Client: The target is the flagellar protein FliT from Planctomycetota, possibly just one domain of it. The site lies on its helices, and the binder is a nanobody, numbered sequentially along its chain.

Target: MSAEAERGAVDVEALAAASLGQLVEYLELLLTRQLERLRRYDLDGAIVLAEEADKVGAALARNRVLEDPAFAEPRRRIQQLYRELDLVLASERAQVADKLQAIRKGIRTLSAYADNG

Starting nanobody: QVQLVESGGGSVQAGGSLRLSCAASGRTSGILQMAWFRQAPGKERENVAVIGWIIGRTYYAESVKGRFTISRDNAKNTVYLQMNSLKPEDTAVYYCAALLEYDEDEDGYSFVLYWGQGTQVTVSS

Backbone model:
Amino acid sequence: MSAEAERGAVDVEALAAASLGQLVEYLELLLTRQLERLRRYDLDGAIVLAEEADKVGAALARNRVLEDPAFAEPRRRIQQLYRELDLVLASERAQVADKLQAIRKGIRTLSAYADNG
Amino acid sequence: QVQLVESGGGSVQAGGSLRLSCAASGRTSGILQMAWFRQAPGKERENVAVIGWIIGRTYYAESVKGRFTISRDNAKNTVYLQMNSLKPEDTAVYYCAALLEYDEDEDGYSFVLYWGQGTQVTVSS
Repeated sequence: MSAEAERGAVDVEALAAASLGQLVEYLELLLTRQLERLRRYDLDGAIVLAEEADKVGAALARNRVLEDPAFAEPRRRIQQLYRELDLVLASERAQVADKLQAIRKGIRTLSAYADNG
Repeated sequence: QVQLVESGGGSVQAGGSLRLSCAASGRTSGILQMAWFRQAPGKERENVAVIGWIIGRTYYAESVKGRFTISRDNAKNTVYLQMNSLKPEDTAVYYCAALLEYDEDEDGYSFVLYWGQGTQVTVSS
């Protein structure tokens, strides 16, 4: 049998709290590594991480995961990381501006969500 | 939309090792995390290990820490579970799973696990 997915819209036990916590920690790591790559001018590496962080962050936002008080501390750390990314991107070179602008749009969307918490 | 194919299961004596593989295909760009689960006869399915799709952030259940290692090969869209120091208690069907977000227009979004078919691991004493 192919890796045919058994579709279950929500399986609470399969999505156990550890899985959501792991996804939140994954976002935090992605942002941390993105920041490290930007500070070293590894723009290609930073773009790959930014695209993944945007995907993960958007999924968390759409499902209101970070609004849960259980995630208050990681939410604050994630907010701080987005603020630091915004500052670094403001000083970036013009030759990559288009790619960084797409990243900035994603950060601004998630930062507005995170700042309200 | 995502297809998962496990391989590498089989029979081994206690103390032995096995390496499971899970190849992902289809809409893999939507994968958020990959995981291994297992289900022993008469027991509930349990999470064994988790790895982030792009960065190797890992998690392990307490029962397998130090003995099992999850890893990935991004070029092959494949995740591995290296199982060392196997015990009879590790006997189970092992399932690869992918965590994705699913967009159902009626109720918005939800998280969903897509499962592979499973591969049998048998550890004899």

Consultant: Every structure and outcome here is computed rather than measured, with each mutation's effect inferred from a modelled complex. The best design so far is our reference, and each round builds on it.

Client: The nanobody's Leu99, in CDR3, only grazes target Leu23. Does L99T make it a weaker binder?

Consultant: Yes, much weaker, by prediction. No reliable pose emerges, and so light a contact doesn't explain that. Perhaps leucine supports the loop in a way that small, polar threonine cannot.

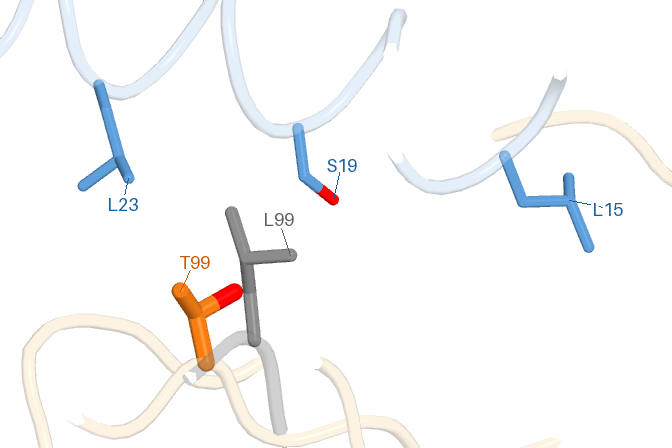
L99T near target Leu15, Ser19 and Leu23, with the old side chain gray, the new one orange and the target's residues blue. These views use one predicted model apiece and draw its polar contacts as dashes; only those that persist from model to model count as bonds in the text.

Client: Also in CDR3, Tyr109 rests on target Arg62, while Phe111 nestles among target Leu20, Leu23, Ala59, Leu60, Asn63 and Val65. Predict the effect of Y109G+F111L on complex formation.

Consultant: It is predicted to be disfavoured, and the docking becomes uncertain. Both mutations remove an aromatic ring from the interface, but this round can't apportion the blame.

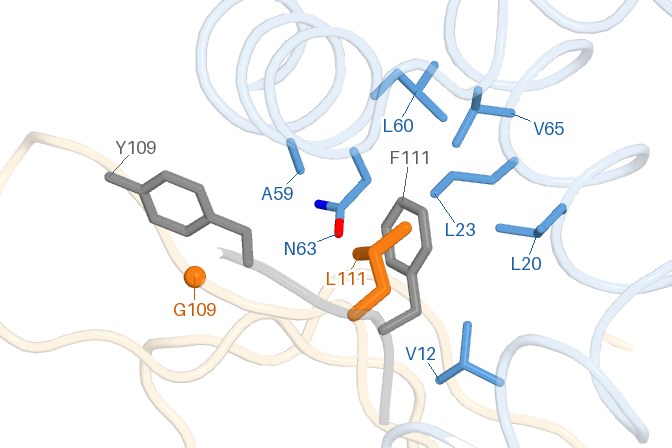
Y109G+F111L with target Leu20, Leu23, Ala59, Leu60, Asn63 and Val65.

Client: Arg57, in CDR2, lies against target Glu25, Tyr26 and Leu29, forming a salt bridge with Glu25. Tyr109 still meets target Arg62. Is R57G+Y109G an improvement or a regression?

Consultant: A large predicted improvement, and the new reference. The glycines only brush target Leu29 and Asn63, respectively, but the pose shifts. The nanobody's Ile54 gains packing against target Leu30, Val48 and Leu49, while its Ile55 loses a backbone hydrogen bond to target Tyr26. Shedding bulk may let CDR2 settle onto that hydrophobic patch, though neither mutation can be credited alone.

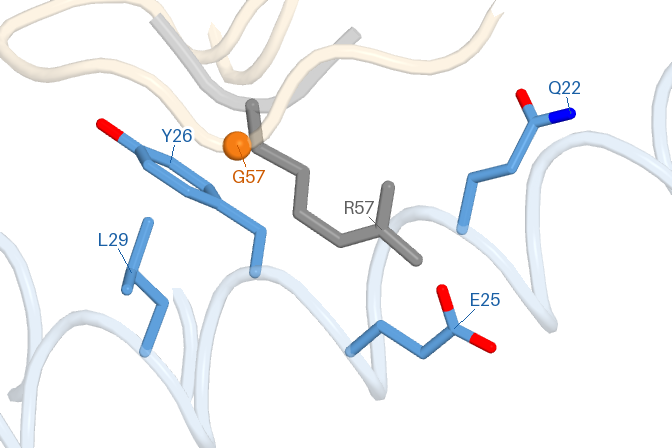
R57G beside target Gln22, Glu25, Tyr26 and Leu29.

Client: In CDR3, Glu101 touches target Ala59, forms a salt bridge with Arg62 and hydrogen-bonds to Asn63. The nanobody's Ser110 has a backbone hydrogen bond to that same asparagine. Summarise the consequence of E101D+S110T.

Consultant: Reduced predicted binding. Asp101 keeps the Ala59 contact and the salt bridge, but both bonds to Asn63 disappear, and the nanobody's Leu99 loses its packing on target Leu23. Aspartate's shorter reach or threonine's branching could be responsible.

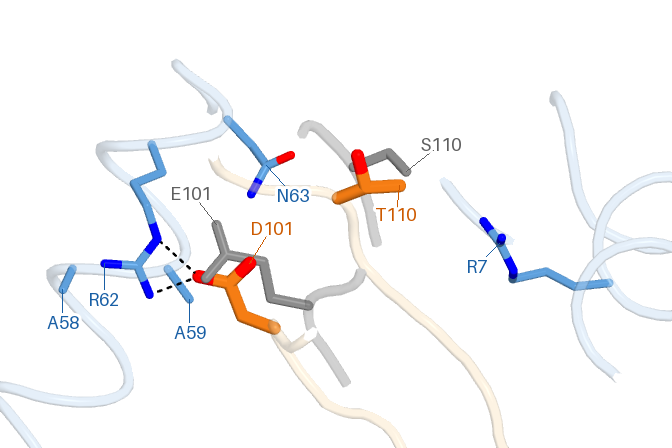
E101D+S110T near target Ala59, Arg62 and Asn63.

Client: Leu113, in CDR3, leans on target Leu15. How does L113D look for binding?

Consultant: Poor; predicted binding deteriorates sharply. Asp113 still meets Leu15 and adds a hydrogen bond to the backbone of target Ala16. However, the pose moves, and the nanobody's Ile54 loses target Val48 and Leu49, while its Ile55 loses target Arg33. A charge is probably costly against this greasy surface.

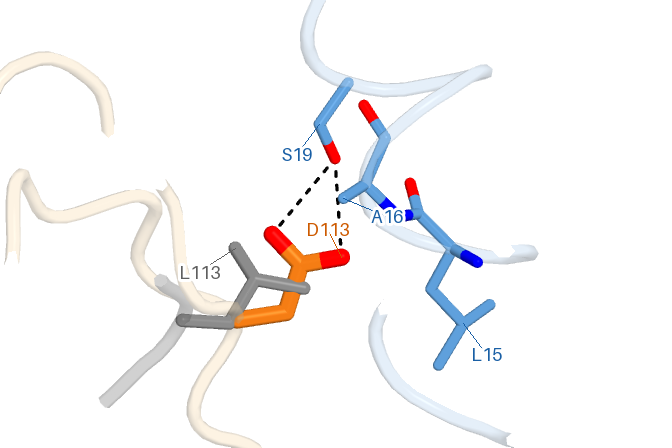
L113D alongside target Leu15, Ala16 and Ser19.

Client: In CDR2, Ile55 contacts target Leu29, Leu30, Arg33 and Leu49, and Tyr59 contacts target Gln22. Does I55L+Y59R weaken binding?

Consultant: Yes, substantially, in the model. Arg59 keeps the Gln22 contact and Leu55 gains a backbone hydrogen bond to target Tyr26, but neither it nor the neighbouring Ile54 now packs against target Leu49. Isoleucine's shape may fit better, although the arginine could also contribute.

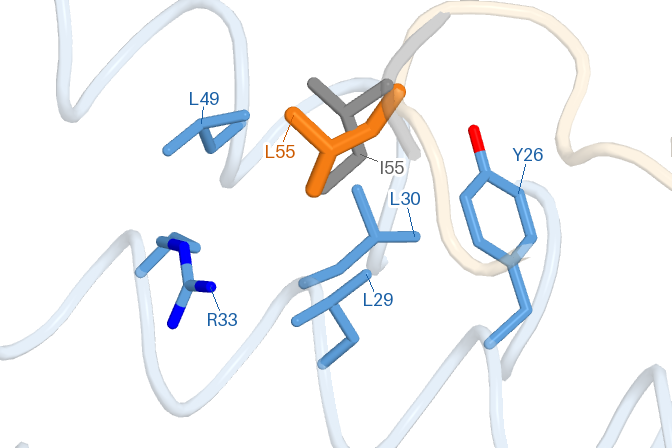
I55L among target Tyr26, Leu29, Leu30, Arg33 and Leu49.

Client: Gln33, in CDR1, hydrogen-bonds to the backbone of target Gln22 and sits against target Leu23 and Tyr26. What do you predict for complex formation with Q33I?

Consultant: It is predicted to be favoured, so Q33I joins both glycines in the reference. Ile33 gives up the hydrogen bond but packs against all three residues. The nanobody's framework Arg45 also gains contact with target Leu15, and its Leu113 with target Ala16. A nonpolar side chain likely suits the leucine and aromatic ring better than an amide does.

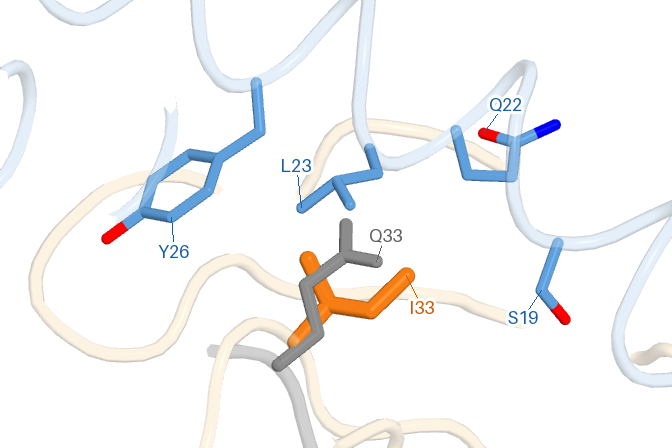
Q33I with target Ser19, Gln22, Leu23 and Tyr26.

Client: Next door in CDR1, Leu32 fits against target Leu23, Lys55 and Val56. Is L32I a step forward or back from the reference?

Consultant: A long step back, by prediction, with no dependable pose. The two residues are the same size, so branching close to the backbone may spoil the fit.

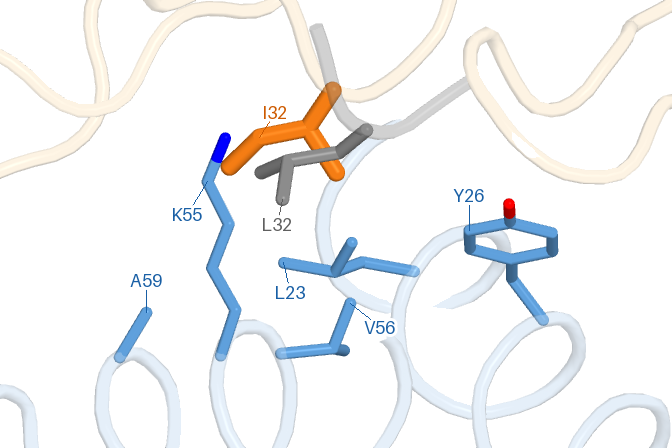
L32I near target Leu23, Lys55 and Val56.

Client: The nanobody's Phe111 still fills its pocket between target Leu20 and Val65. Sum up F111L on its own.

Consultant: Lower predicted binding. Leu111 keeps target Leu20, Leu23 and Asn63 but loses Ala59, Leu60 and Val65. It gains a backbone hydrogen bond to Asn63 as the nanobody's Ser110 loses its own. Leucine seems too small for the pocket, which may also account for the setback with Y109G+F111L.

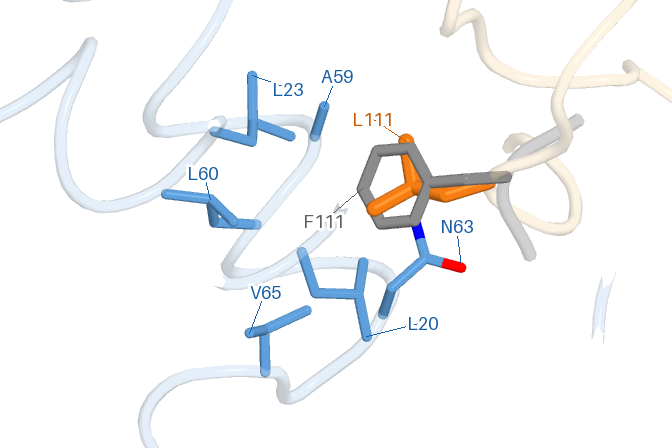
F111L amid target Leu20, Leu23, Ala59, Leu60, Asn63 and Val65.

Client: How does F111I look, replacing the same ring in that pocket?

Consultant: Poor; modelled binding declines. Ile111 reaches only target Leu20, Ala59 and Asn63, and the Ser110 bond is again lost. Both aliphatic replacements suggest the pocket needs the breadth of a ring.

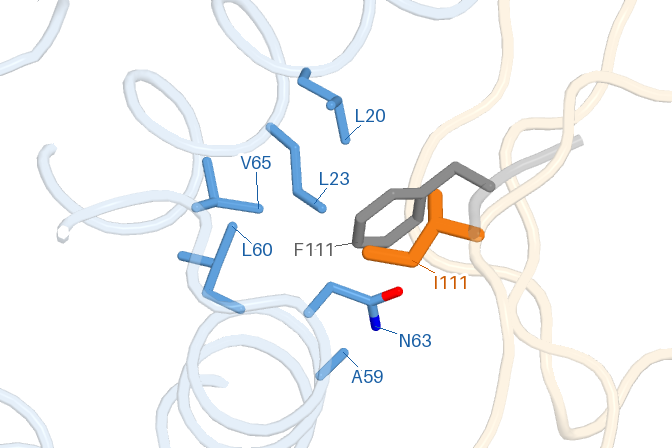
F111I amid target Leu20, Leu23, Ala59, Leu60, Asn63 and Val65.

Client: Gly52, in CDR2, makes only glancing contact with target Tyr26. Would G52F give a weaker binder?

Consultant: Yes, a far weaker one is predicted, with no trustworthy placement on the target. There may be no room for a ring, or the loop may depend on glycine's backbone freedom.

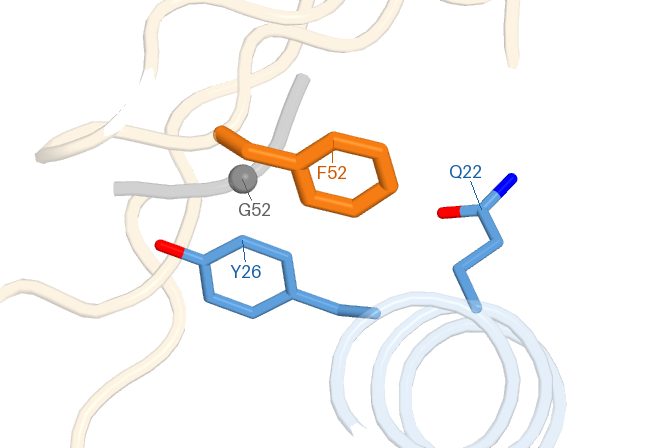
G52F beside target Gln22 and Tyr26.

Client: Ile54, in CDR2, has a backbone hydrogen bond to target Tyr26 and packs against target Leu30, Val48, Leu49 and Glu52. Predict how I54F affects complex formation.

Consultant: It is predicted to be strongly disfavoured. Phe54 meets only target Glu52 and Lys55. CDR1 also lets go of that lysine, losing backbone hydrogen bonds from Ser29 and Ile31 and packing from Leu32. The ring probably fits isoleucine's niche badly.

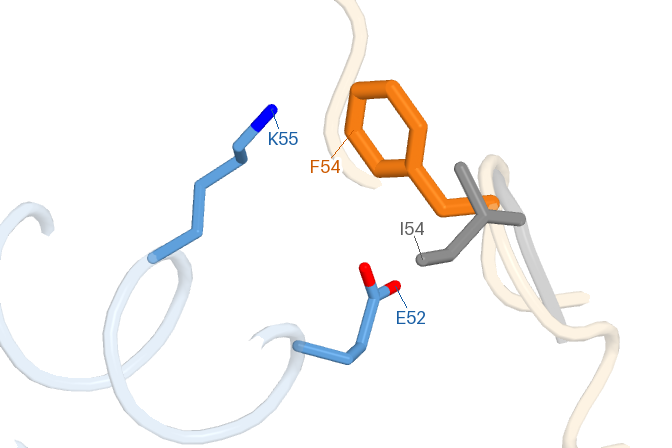
I54F near target Glu52 and Lys55, with the old binder laid onto the new pose.

Client: Returning to the nanobody's Gly52, just brushing target Tyr26, is G52L an improvement or a regression?

Consultant: A large predicted regression, again without a convincing pose. Leucine fares like phenylalanine, so the problem is probably bulk or the loss of glycine, rather than aromaticity.

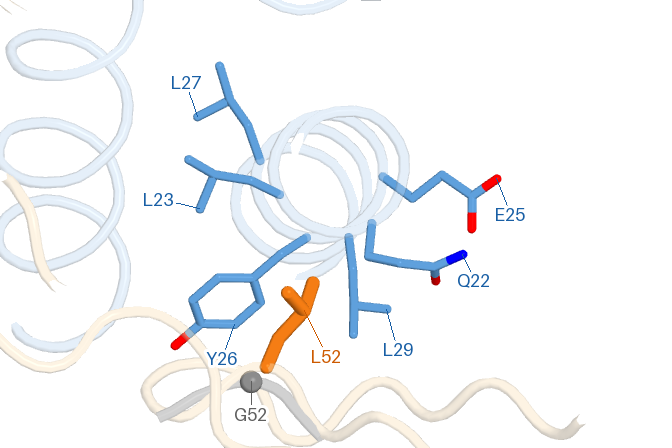
G52L near target Gln22, Tyr26 and Leu29, with the variant laid onto the earlier design's pose.

Client: In CDR2, Ile54 holds its hydrophobic patch, while Thr58 skims target Gln22, Glu25 and Leu29. Summarise I54F+T58D.

Consultant: Reduced predicted binding, though less severely than with I54F alone. Phe54 keeps its bond to target Tyr26 and contacts with Val48, Leu49 and Glu52, but misses Leu30. The nanobody's Ile55 regains its backbone bond to Tyr26, and its Tyr59 loses target Gln22. Asp58 has no stable target contact, so why it seems to soften the loss is unclear.

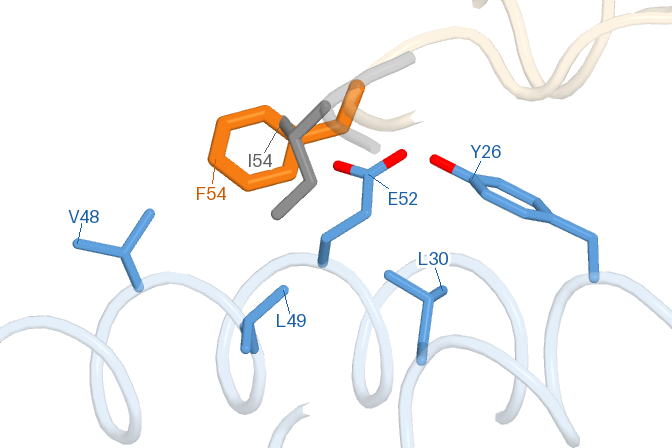
I54F with target Tyr26, Leu30, Val48, Leu49 and Glu52.

Client: The nanobody's Leu32 sits against target Leu23, Lys55 and Val56, and its Val50, in CDR2, against target Gln22. How does L32V+V50L look?

Consultant: Very poor; predicted binding drops steeply and no pose is reliable. Valine branches near the backbone, as isoleucine does, which echoes L32I, but the larger Leu50 may share the blame.

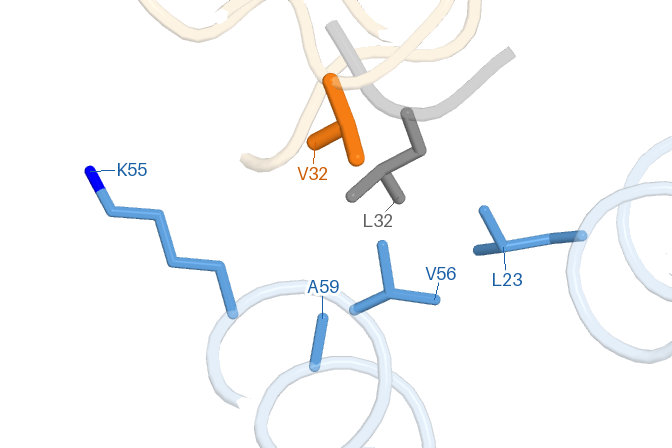
L32V near target Leu23, Lys55, Val56 and Ala59.

Client: Which design is best overall?

Consultant: The one carrying Q33I+R57G+Y109G. It is predicted to bind far better than the start, with a confidently modelled interface.

Final nanobody: QVQLVESGGGSVQAGGSLRLSCAASGRTSGILIMAWFRQAPGKERENVAVIGWIIGGTYYAESVKGRFTISRDNAKNTVYLQMNSLKPEDTAVYYCAALLEYDEDEDGGSFVLYWGQGTQVTVSS

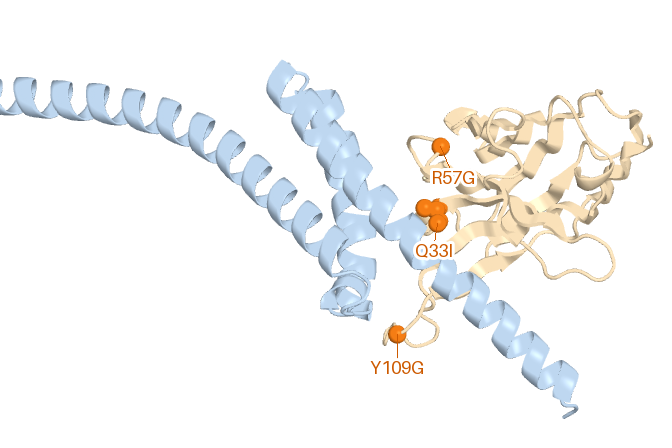
The whole final complex, with the target pale blue, the binder pale orange and side chains that differ from the start as orange spheres.

Client: What does this target want from a binder?

Consultant: The predictions favor closely fitted hydrophobic side chains on all three loops. In CDR1, that means Leu32 and Ile33 around target Leu23. In CDR2, it means Ile54 and Ile55 on the patch around target Leu30 and Leu49, with glycine kept at 52. In CDR3, it means leucines at 99 and 113 and an aromatic Phe111 in its pocket. Polar support comes from the nanobody's Glu101 and Ser110 around target Arg62 and Asn63, and from CDR1's backbone at target Lys55. Glycines at 57 and 109 are favored as a pair, even at the cost of a salt bridge.

On the nanobody, the predictions argue against bulk at 52 or 54, branching near the backbone at 32, a smaller aliphatic residue at 111, threonine at 99 and a negative charge at 113. Here, an added hydrogen bond does not appear to make up for lost packing.